Fitting a minibinder to antitoxin YwqK

A tyrosine on a helix near the end of antitoxin YwqK, from Vibrio, offers its ring to two helices of a 67-residue minibinder. Here we change that binder two swaps at a time, comparing each variant with the current lead, the best design so far. Every structure and outcome comes from computation, and none has been measured.

The target sequence is: MIMRVTEEELEFEDDALIYNGGLFTGVVFSTYSNGTLREEHSYVNGFLEGKCKEWHENGQLSKEWTQCSGNNSMLISQWYENSTCKSRGTYEHGVELNYIEWDKNGHLIEERELEVGSNLHQYLEKMRKLSAR

The starting binder, our first lead, is: MKKLTIKEKMEEFIEEMIELVKEIAGDDPEKVKELSEIIREAAEAQQGADNRDFRKLLKEFIEELKK

Predicted structure:
Amino acid sequence: MIMRVTEEELEFEDDALIYNGGLFTGVVFSTYSNGTLREEHSYVNGFLEGKCKEWHENGQLSKEWTQCSGNNSMLISQWYENSTCKSRGTYEHGVELNYIEWDKNGHLIEERELEVGSNLHQYLEKMRKLSAR
Amino acid sequence: MKKLTIKEKMEEFIEEMIELVKEIAGDDPEKVKELSEIIREAAEAQQGADNRDFRKLLKEFIEELKK
């Protein structure tokens, strides 16, 4: 059985989410004012981990990613309310490695790539090194 | 005492990390600005950066700035 709770049912102990005196494992969800599902975020032992989804008020998926433990690249996908792809980006240690965005008709708006040697790239290299220890 | 939301708790963490940067590099205002921007960008890049590994590693990164 997967525990599904609202944020109001949870407390913090330091940075970790607590439910009934223990570290929370389950899904935190929220709804729009009309009762439709807005967010579902997965937690393991008090921290974000696993599948995360968000929706537009019309019920179409708006955002999806899987939060991984460890050092894996994370893909974040977003969609417009008409279900066309809005963006895709890959992230590592919070650093955007690449990002692409289209308009509602599928035409490319923007492409970004992490600049080699940039301050963010240097930060990422340090985080990779710390993570490998 | 007011109960923090998940988003407010993440913002509190970011502010704590920025304060730590100021303690370590406070006599170099350009370095403080640069590191603070990196920390905020990394923490805000996506909502899904709120996990134990990220928080732990960011603290370690900042602590490694000490000589």
């Amino acid at each position: 059985m997967i525990m599904r709770v609202t944020e109001e049912e949870l407390e913090f102990e330091d940075d970790a989410l607590i439910y009934n005196g223990g570290l929370f494992t389950g899904v935190v969800f929220s709804t729009y004012s009309n009762g439709t599902l807005r967010e579902e975020h997965s937690y393991v032992n008090g921290f974000l981990e696993g599948k995360c989804k968000e929706w537009h008020e019309n019920g179409q998926l708006s955002k999806e990613w899987t939060q991984c433990s460890g050092n894996n690249s994370m893909l974040i996908s977003q969609w417009y309310e008409n279900s066309t792809c809005k963006s895709r980006g890959t992230y590592e240690h919070g650093v955007e490695l690449n990002y692409i965005e289209w308009d509602k008709n599928g035409h490319l708006i923007e492409e970004r790539e992490l600049e080699v040697g940039s301050n963010l790239h240097q930060y990422l290299e340090k985080m990779r090194k710390l993570s490998a220890r | 005492m007011k109960k923090l939301t998940i988003k407010e708790k993440m913002e509190e963490f970011i502010e704590e990390m920025i304060e730590l940067v100021k303690e370590i590099a406070g006599d170099d205002p350009e370095k403080v600005k640069e590191l603070s921007e990196i920390i905020r960008e990394a923490a805000e890049a996506q909502q899904g950066a709120d996990n134990r590994d990220f928080r732990k590693l960011l603290k370690e990164f900042i602590e490694e700035l000490k000589k």

How would Ile6 to His with Gln46 to Phe change the binder's engagement with the target? Predicted engagement weakens sharply. Ile6, in the first helix, nestles against the target's Glu7, Phe12 and Leu17. Histidine keeps Phe12 and hydrogen-bonds to the target's Tyr43, but loses the others. That probably outweighs what Phe46, in the loop between the second and third helices, gains against the target's Met74, His93 and Gly94.

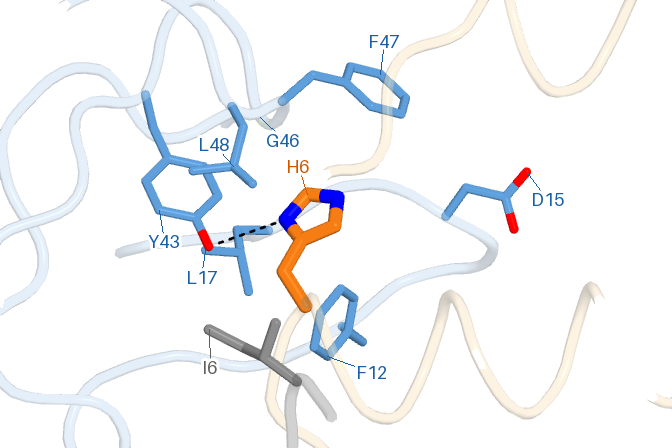
Ile6 to His near the target's Phe12, Leu17 and Tyr43, with the old side chain gray, the new one orange and target residues blue. Here and below, any dashes link polar atoms that lie close in one sampled model; the text goes by what most predictions agree on, which may be fewer bonds.

Does Ala45 to Tyr with Phe61 to Tyr improve binding, or is it a liability? Neither; the pair is predicted to be neutral. Loop position 45 still meets the target's Tyr91 and Gly94. In the third helix, Tyr61 lies against the target's Tyr123, the tyrosine we opened with, plus Lys126 and Met127, just as phenylalanine does.

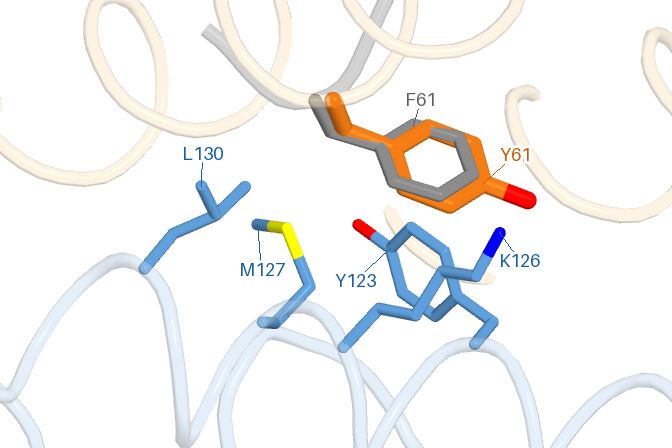
Phe61 to Tyr beside the target's Tyr123, Lys126 and Met127.

Does Ile6 to Leu with Gln46 to Leu damage binding? It does; modelled binding suffers. Leu6 keeps the same hydrophobic neighbors but loses the backbone hydrogen bond to the target's Glu7, while Leu46 rests on the target's Gly94. Isoleucine's particular branching may matter, though either swap could be responsible.

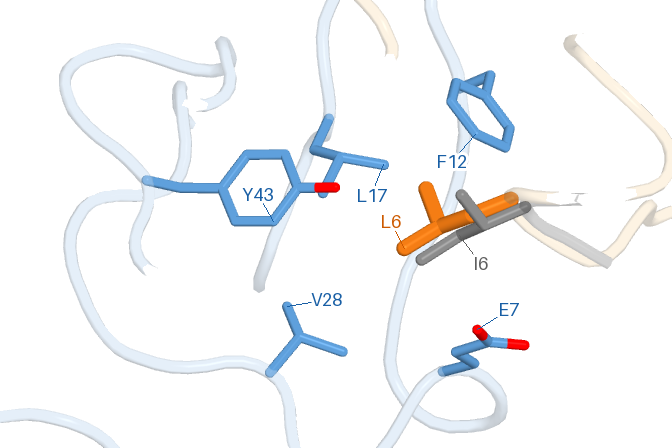
Ile6 to Leu among the target's Glu7, Phe12 and Leu17.

Is Glu41 to Ala with Phe61 to Ile bad news for binding? Yes, the prediction is much worse. Glu41, in the second helix, only grazes the target, and alanine makes no lasting contact. Ile61 no longer reaches the target's Met127, and the binder shifts, loosening contacts with the target's Phe47 and Tyr91. A flat ring may fill position 61 better than a short, branched chain.

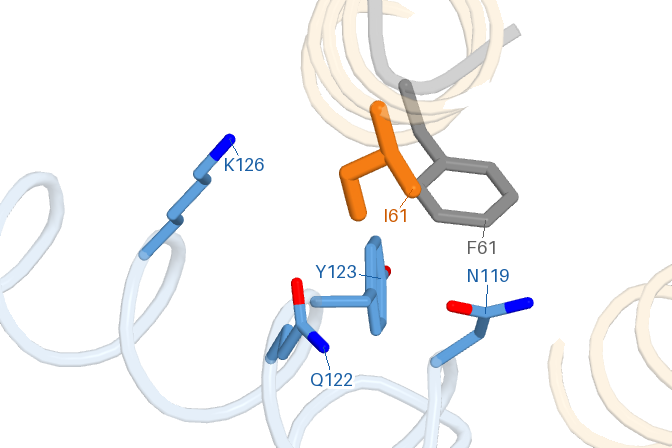
Phe61 to Ile near the target's Tyr123 and Lys126, with the old binder overlaid on the new pose.

What would Ile38 to Met with Arg52 to Tyr do to engagement? It is expected to weaken. Ile38, in the second helix, spans the target's Asn119, Leu120 and Tyr123. The more flexible methionine lets go of Asn119, and the binder's Glu34 stops resting against it too. Tyr52, in the third helix, keeps arginine's contact with the target's Phe47, so the visible losses cluster around position 38.

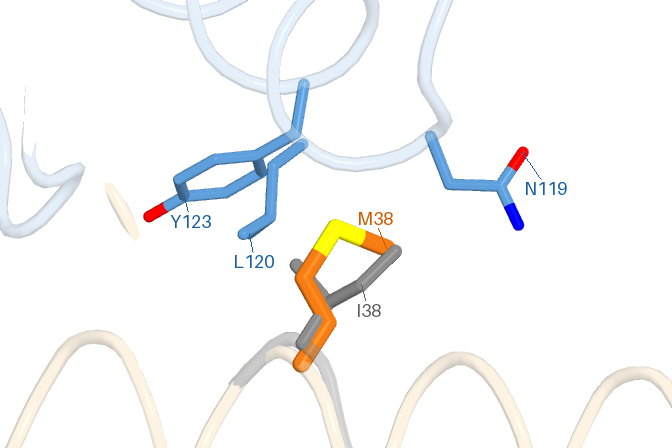
Ile38 to Met facing the target's Asn119, Leu120 and Tyr123.

Is Glu34 to Leu with Arg55 to Tyr an improvement or a liability? It's a large predicted liability. Leu34, in the second helix, touches the target's Asn119 and Leu120 but cannot make glutamate's hydrogen bond to Asn119. Tyr55, in the third, gives up arginine's salt bridge with the target's Asp15 and finds no replacement. Both polar links may count.

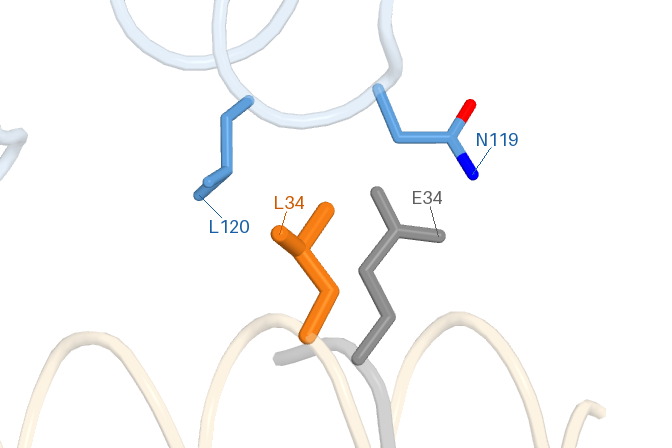
Glu34 to Leu beside the target's Asn119 and Leu120, with the old binder overlaid on the new pose.

Does Gln47 to Tyr with Leu57 to Phe harm binding? It does; computed binding falls steeply. In the loop, Tyr47 leaves the target's Trp65 and only brushes its Leu48. In the third helix, Phe57 keeps the target's Met127 and Leu130 but loses Ser131. Contacts along the second helix loosen too, suggesting that the rigid rings seat poorly.

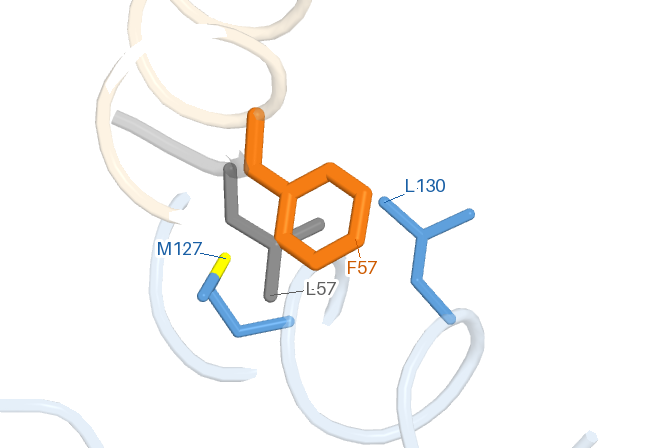
Leu57 to Phe against the target's Met127 and Leu130, with the old binder overlaid on the new pose.

Would Ala42 to Ser with Gln46 to Arg be bad news? Yes, predicted binding drops. Ser42, in the second helix, stays against the target's Gly94 and Tyr123 and adds a hydrogen bond to that tyrosine, while Arg46 finds only glancing contacts. Elsewhere, links to the target's Gly70, Tyr91 and His93 disappear, apparently costing more than the new bond supplies.

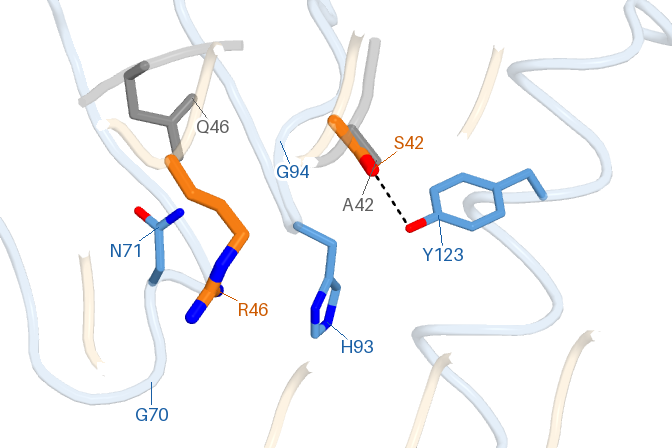
Gln46 to Arg and Ala42 to Ser near the target's Asn71, Gly94 and Tyr123, with the old binder overlaid on the new pose.

How would Gln46 to Phe with Arg55 to Asn alter engagement? The model has it weakening. Phe46 spreads across the target's Gln67, Asn72, Met74, His93 and Gly94, but short, neutral Asn55 cannot form a salt bridge with the target's Asp15. Again, extra contact at position 46 does not rescue a variant.

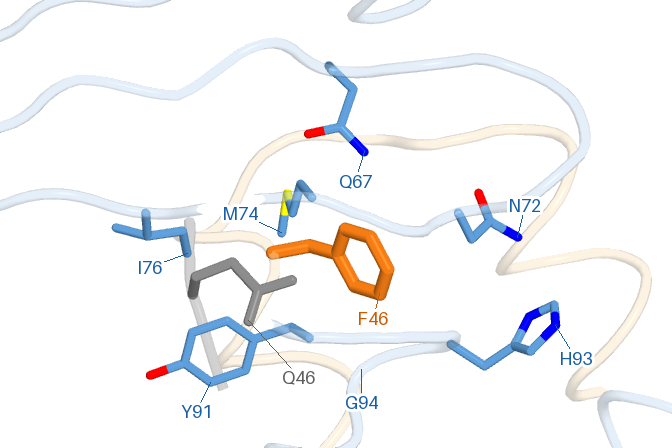
Gln46 to Phe among the target's Gln67, Met74, His93 and Gly94.

Does Phe61 to Tyr with Glu64 to Gly help or hurt? It improves predicted binding, and this variant becomes the current lead. Tyr61 keeps the same partners, while Gly64, late in the third helix, loses a salt bridge with the target's Arg133. Those local contacts don't explain the gain. It may arise farther away, where the binder's Lys9, Glu41 and Asp50 now engage the target's Asp15, Leu120 and Leu48, respectively.

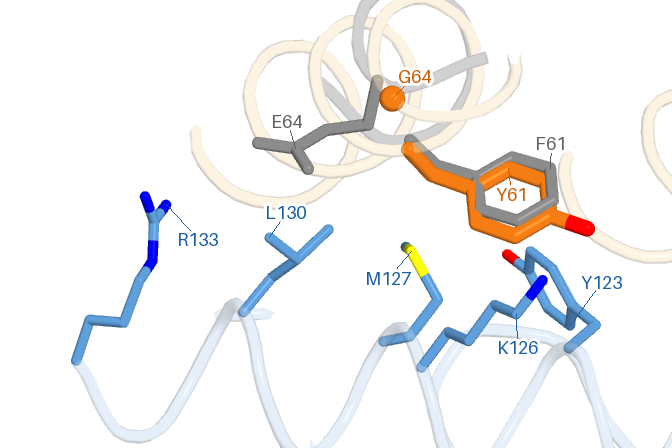
Phe61 to Tyr and Glu64 to Gly near the target's Tyr123, Met127 and Arg133.

Does Glu34 to Asp with Leu58 to Thr damage this lead's binding? It does; binding is expected to suffer. Aspartate keeps the charge but seems too short to hydrogen-bond to the target's Asn119. Thr58, in the third helix, is smaller and more polar than leucine and only skims the target's Tyr123.

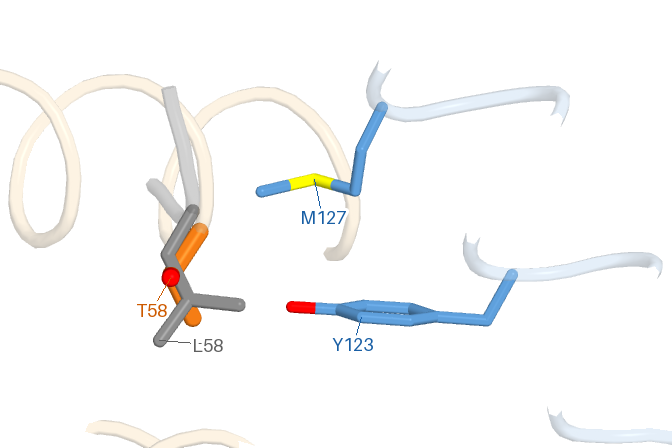
Leu58 to Thr near the target's Tyr123 and Met127.

Is Leu4 to Val with Arg52 to Gln bad news? No, the prediction is neither good nor bad. Position 4, in the opening loop, scarcely meets the target either way. Gln52 still leans on the target's Phe47, a contact that appears not to need a positive charge.

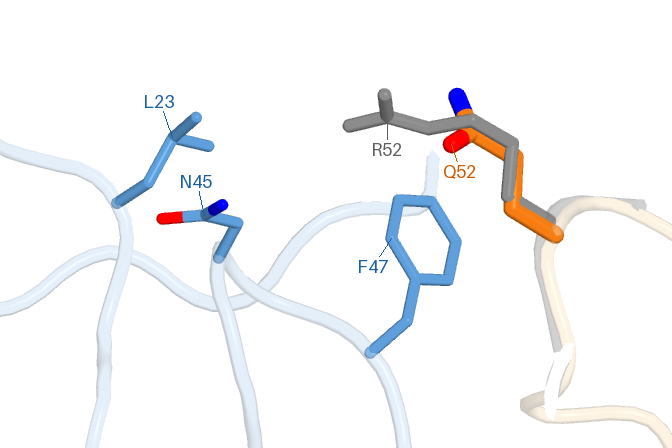
Arg52 to Gln beside the target's Asn45 and Phe47.

How would Glu34 to Arg with Leu57 to Gln affect engagement? Modelled engagement weakens greatly. Arg34 touches the target's Asn119 without the hydrogen bond, and polar Gln57 loses the target's Leu130, a natural partner for leucine. Either loss could drive the decline.

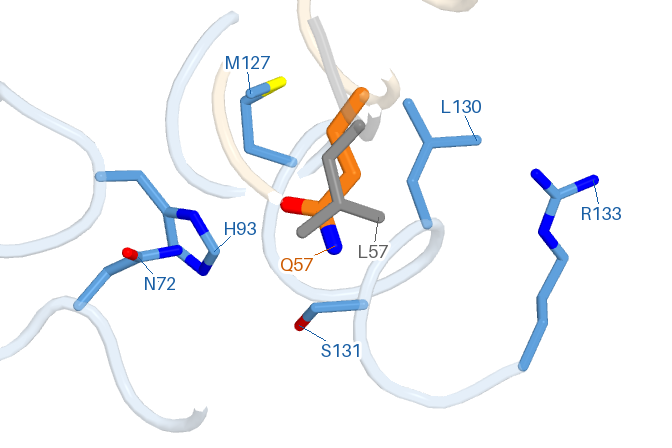
Leu57 to Gln near the target's Met127, Leu130 and Ser131.

Does Gln47 to Arg with Gly64 to Glu improve binding, or is it a liability? Predicted binding improves, making this the current lead, with Tyr61 retained. In the previous lead, Gln47 hydrogen-bonds to the target's His41 and touches its Leu48. Arginine gives up that bond but stretches across His41, Leu48 and Trp65. Glu64 restores the salt bridge with the target's Arg133, and the backbones of the binder's Ala42 and Ala45 gain hydrogen bonds to the target's Asn71. Neither swap can claim the credit alone.

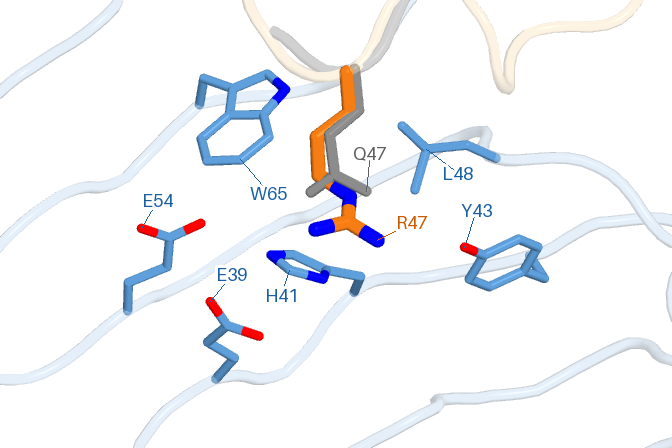
Gln47 to Arg among the target's His41, Leu48 and Trp65.

Do Ala42 to Val and Ala45 to Ile damage binding? They do; computed binding declines. Both keep their side-chain neighbors but lose the backbone bonds to the target's Asn71, and the binder's Lys9 parts from the target's Asp15. Branched side chains may keep this stretch from settling close enough.

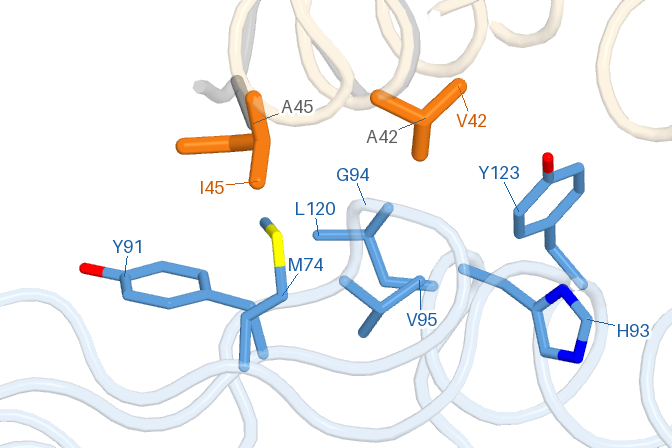
Ala42 to Val and Ala45 to Ile near the target's Tyr91, Gly94 and Tyr123.

Is Ala42 to Val with Asp50 to Phe bad news? Yes, binding is predicted to be weaker. Val42 again lacks the bond to the target's Asn71. In the loop, Asp50 hydrogen-bonds to the target's Tyr43 and, backbone to backbone, its Leu48. Phenylalanine trades those for contacts with the target's Phe12, Asp15 and Phe47, and the binder's Lys9 again loses its salt bridge.

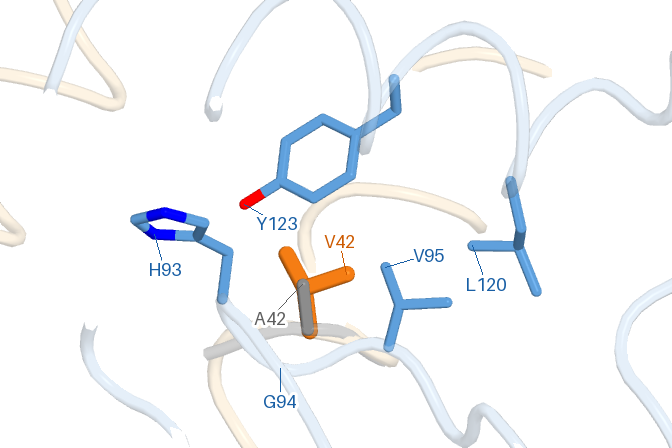
Ala42 to Val beside the target's Gly94, Leu120 and Tyr123.

The best design overall differs from the start only by Gln47 to Arg and Phe61 to Tyr. It is predicted to bind far better, with a confidently modelled interface.

Its sequence is: MKKLTIKEKMEEFIEEMIELVKEIAGDDPEKVKELSEIIREAAEAQRGADNRDFRKLLKEYIEELKK

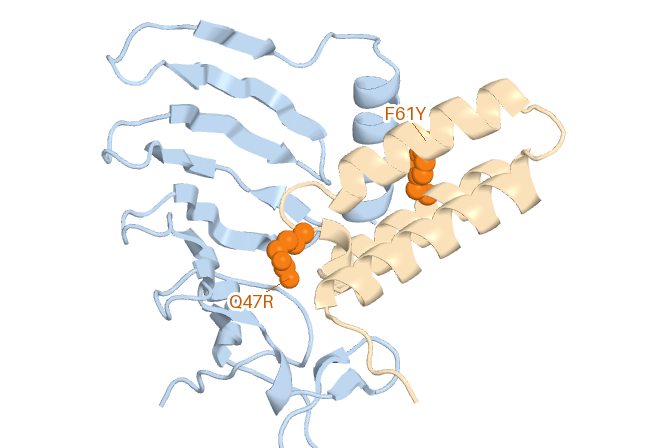
The final complex, with the target pale blue, the binder pale orange and side chains that differ from the start as orange spheres.

So what does this target want? Because the swaps come in pairs, each preference is an inference. Along the target helix bearing Tyr123, the predictions favor hydrophobic side chains at binder positions Ile38, Leu57 and Leu58, an aromatic ring at 61, and Glu34 reaching the target's Asn119. At the other end, they favor the binder's Ile6 against the target's Phe12 and Leu17, with Lys9 and Arg55 pairing with the target's Asp15. Between them, the binder does best with a small Ala42, Gln46, a long Arg47 and a hydrogen-bonding Asp50.

Binder positions 4 and 52 look more forgiving, position 45 tolerates tyrosine in one pairing, and the salt bridge from 64 seems optional. The predictions argue against branching at 42, replacing Gln46 to chase extra contact, and trading away the polar links at 34, 50 and 55.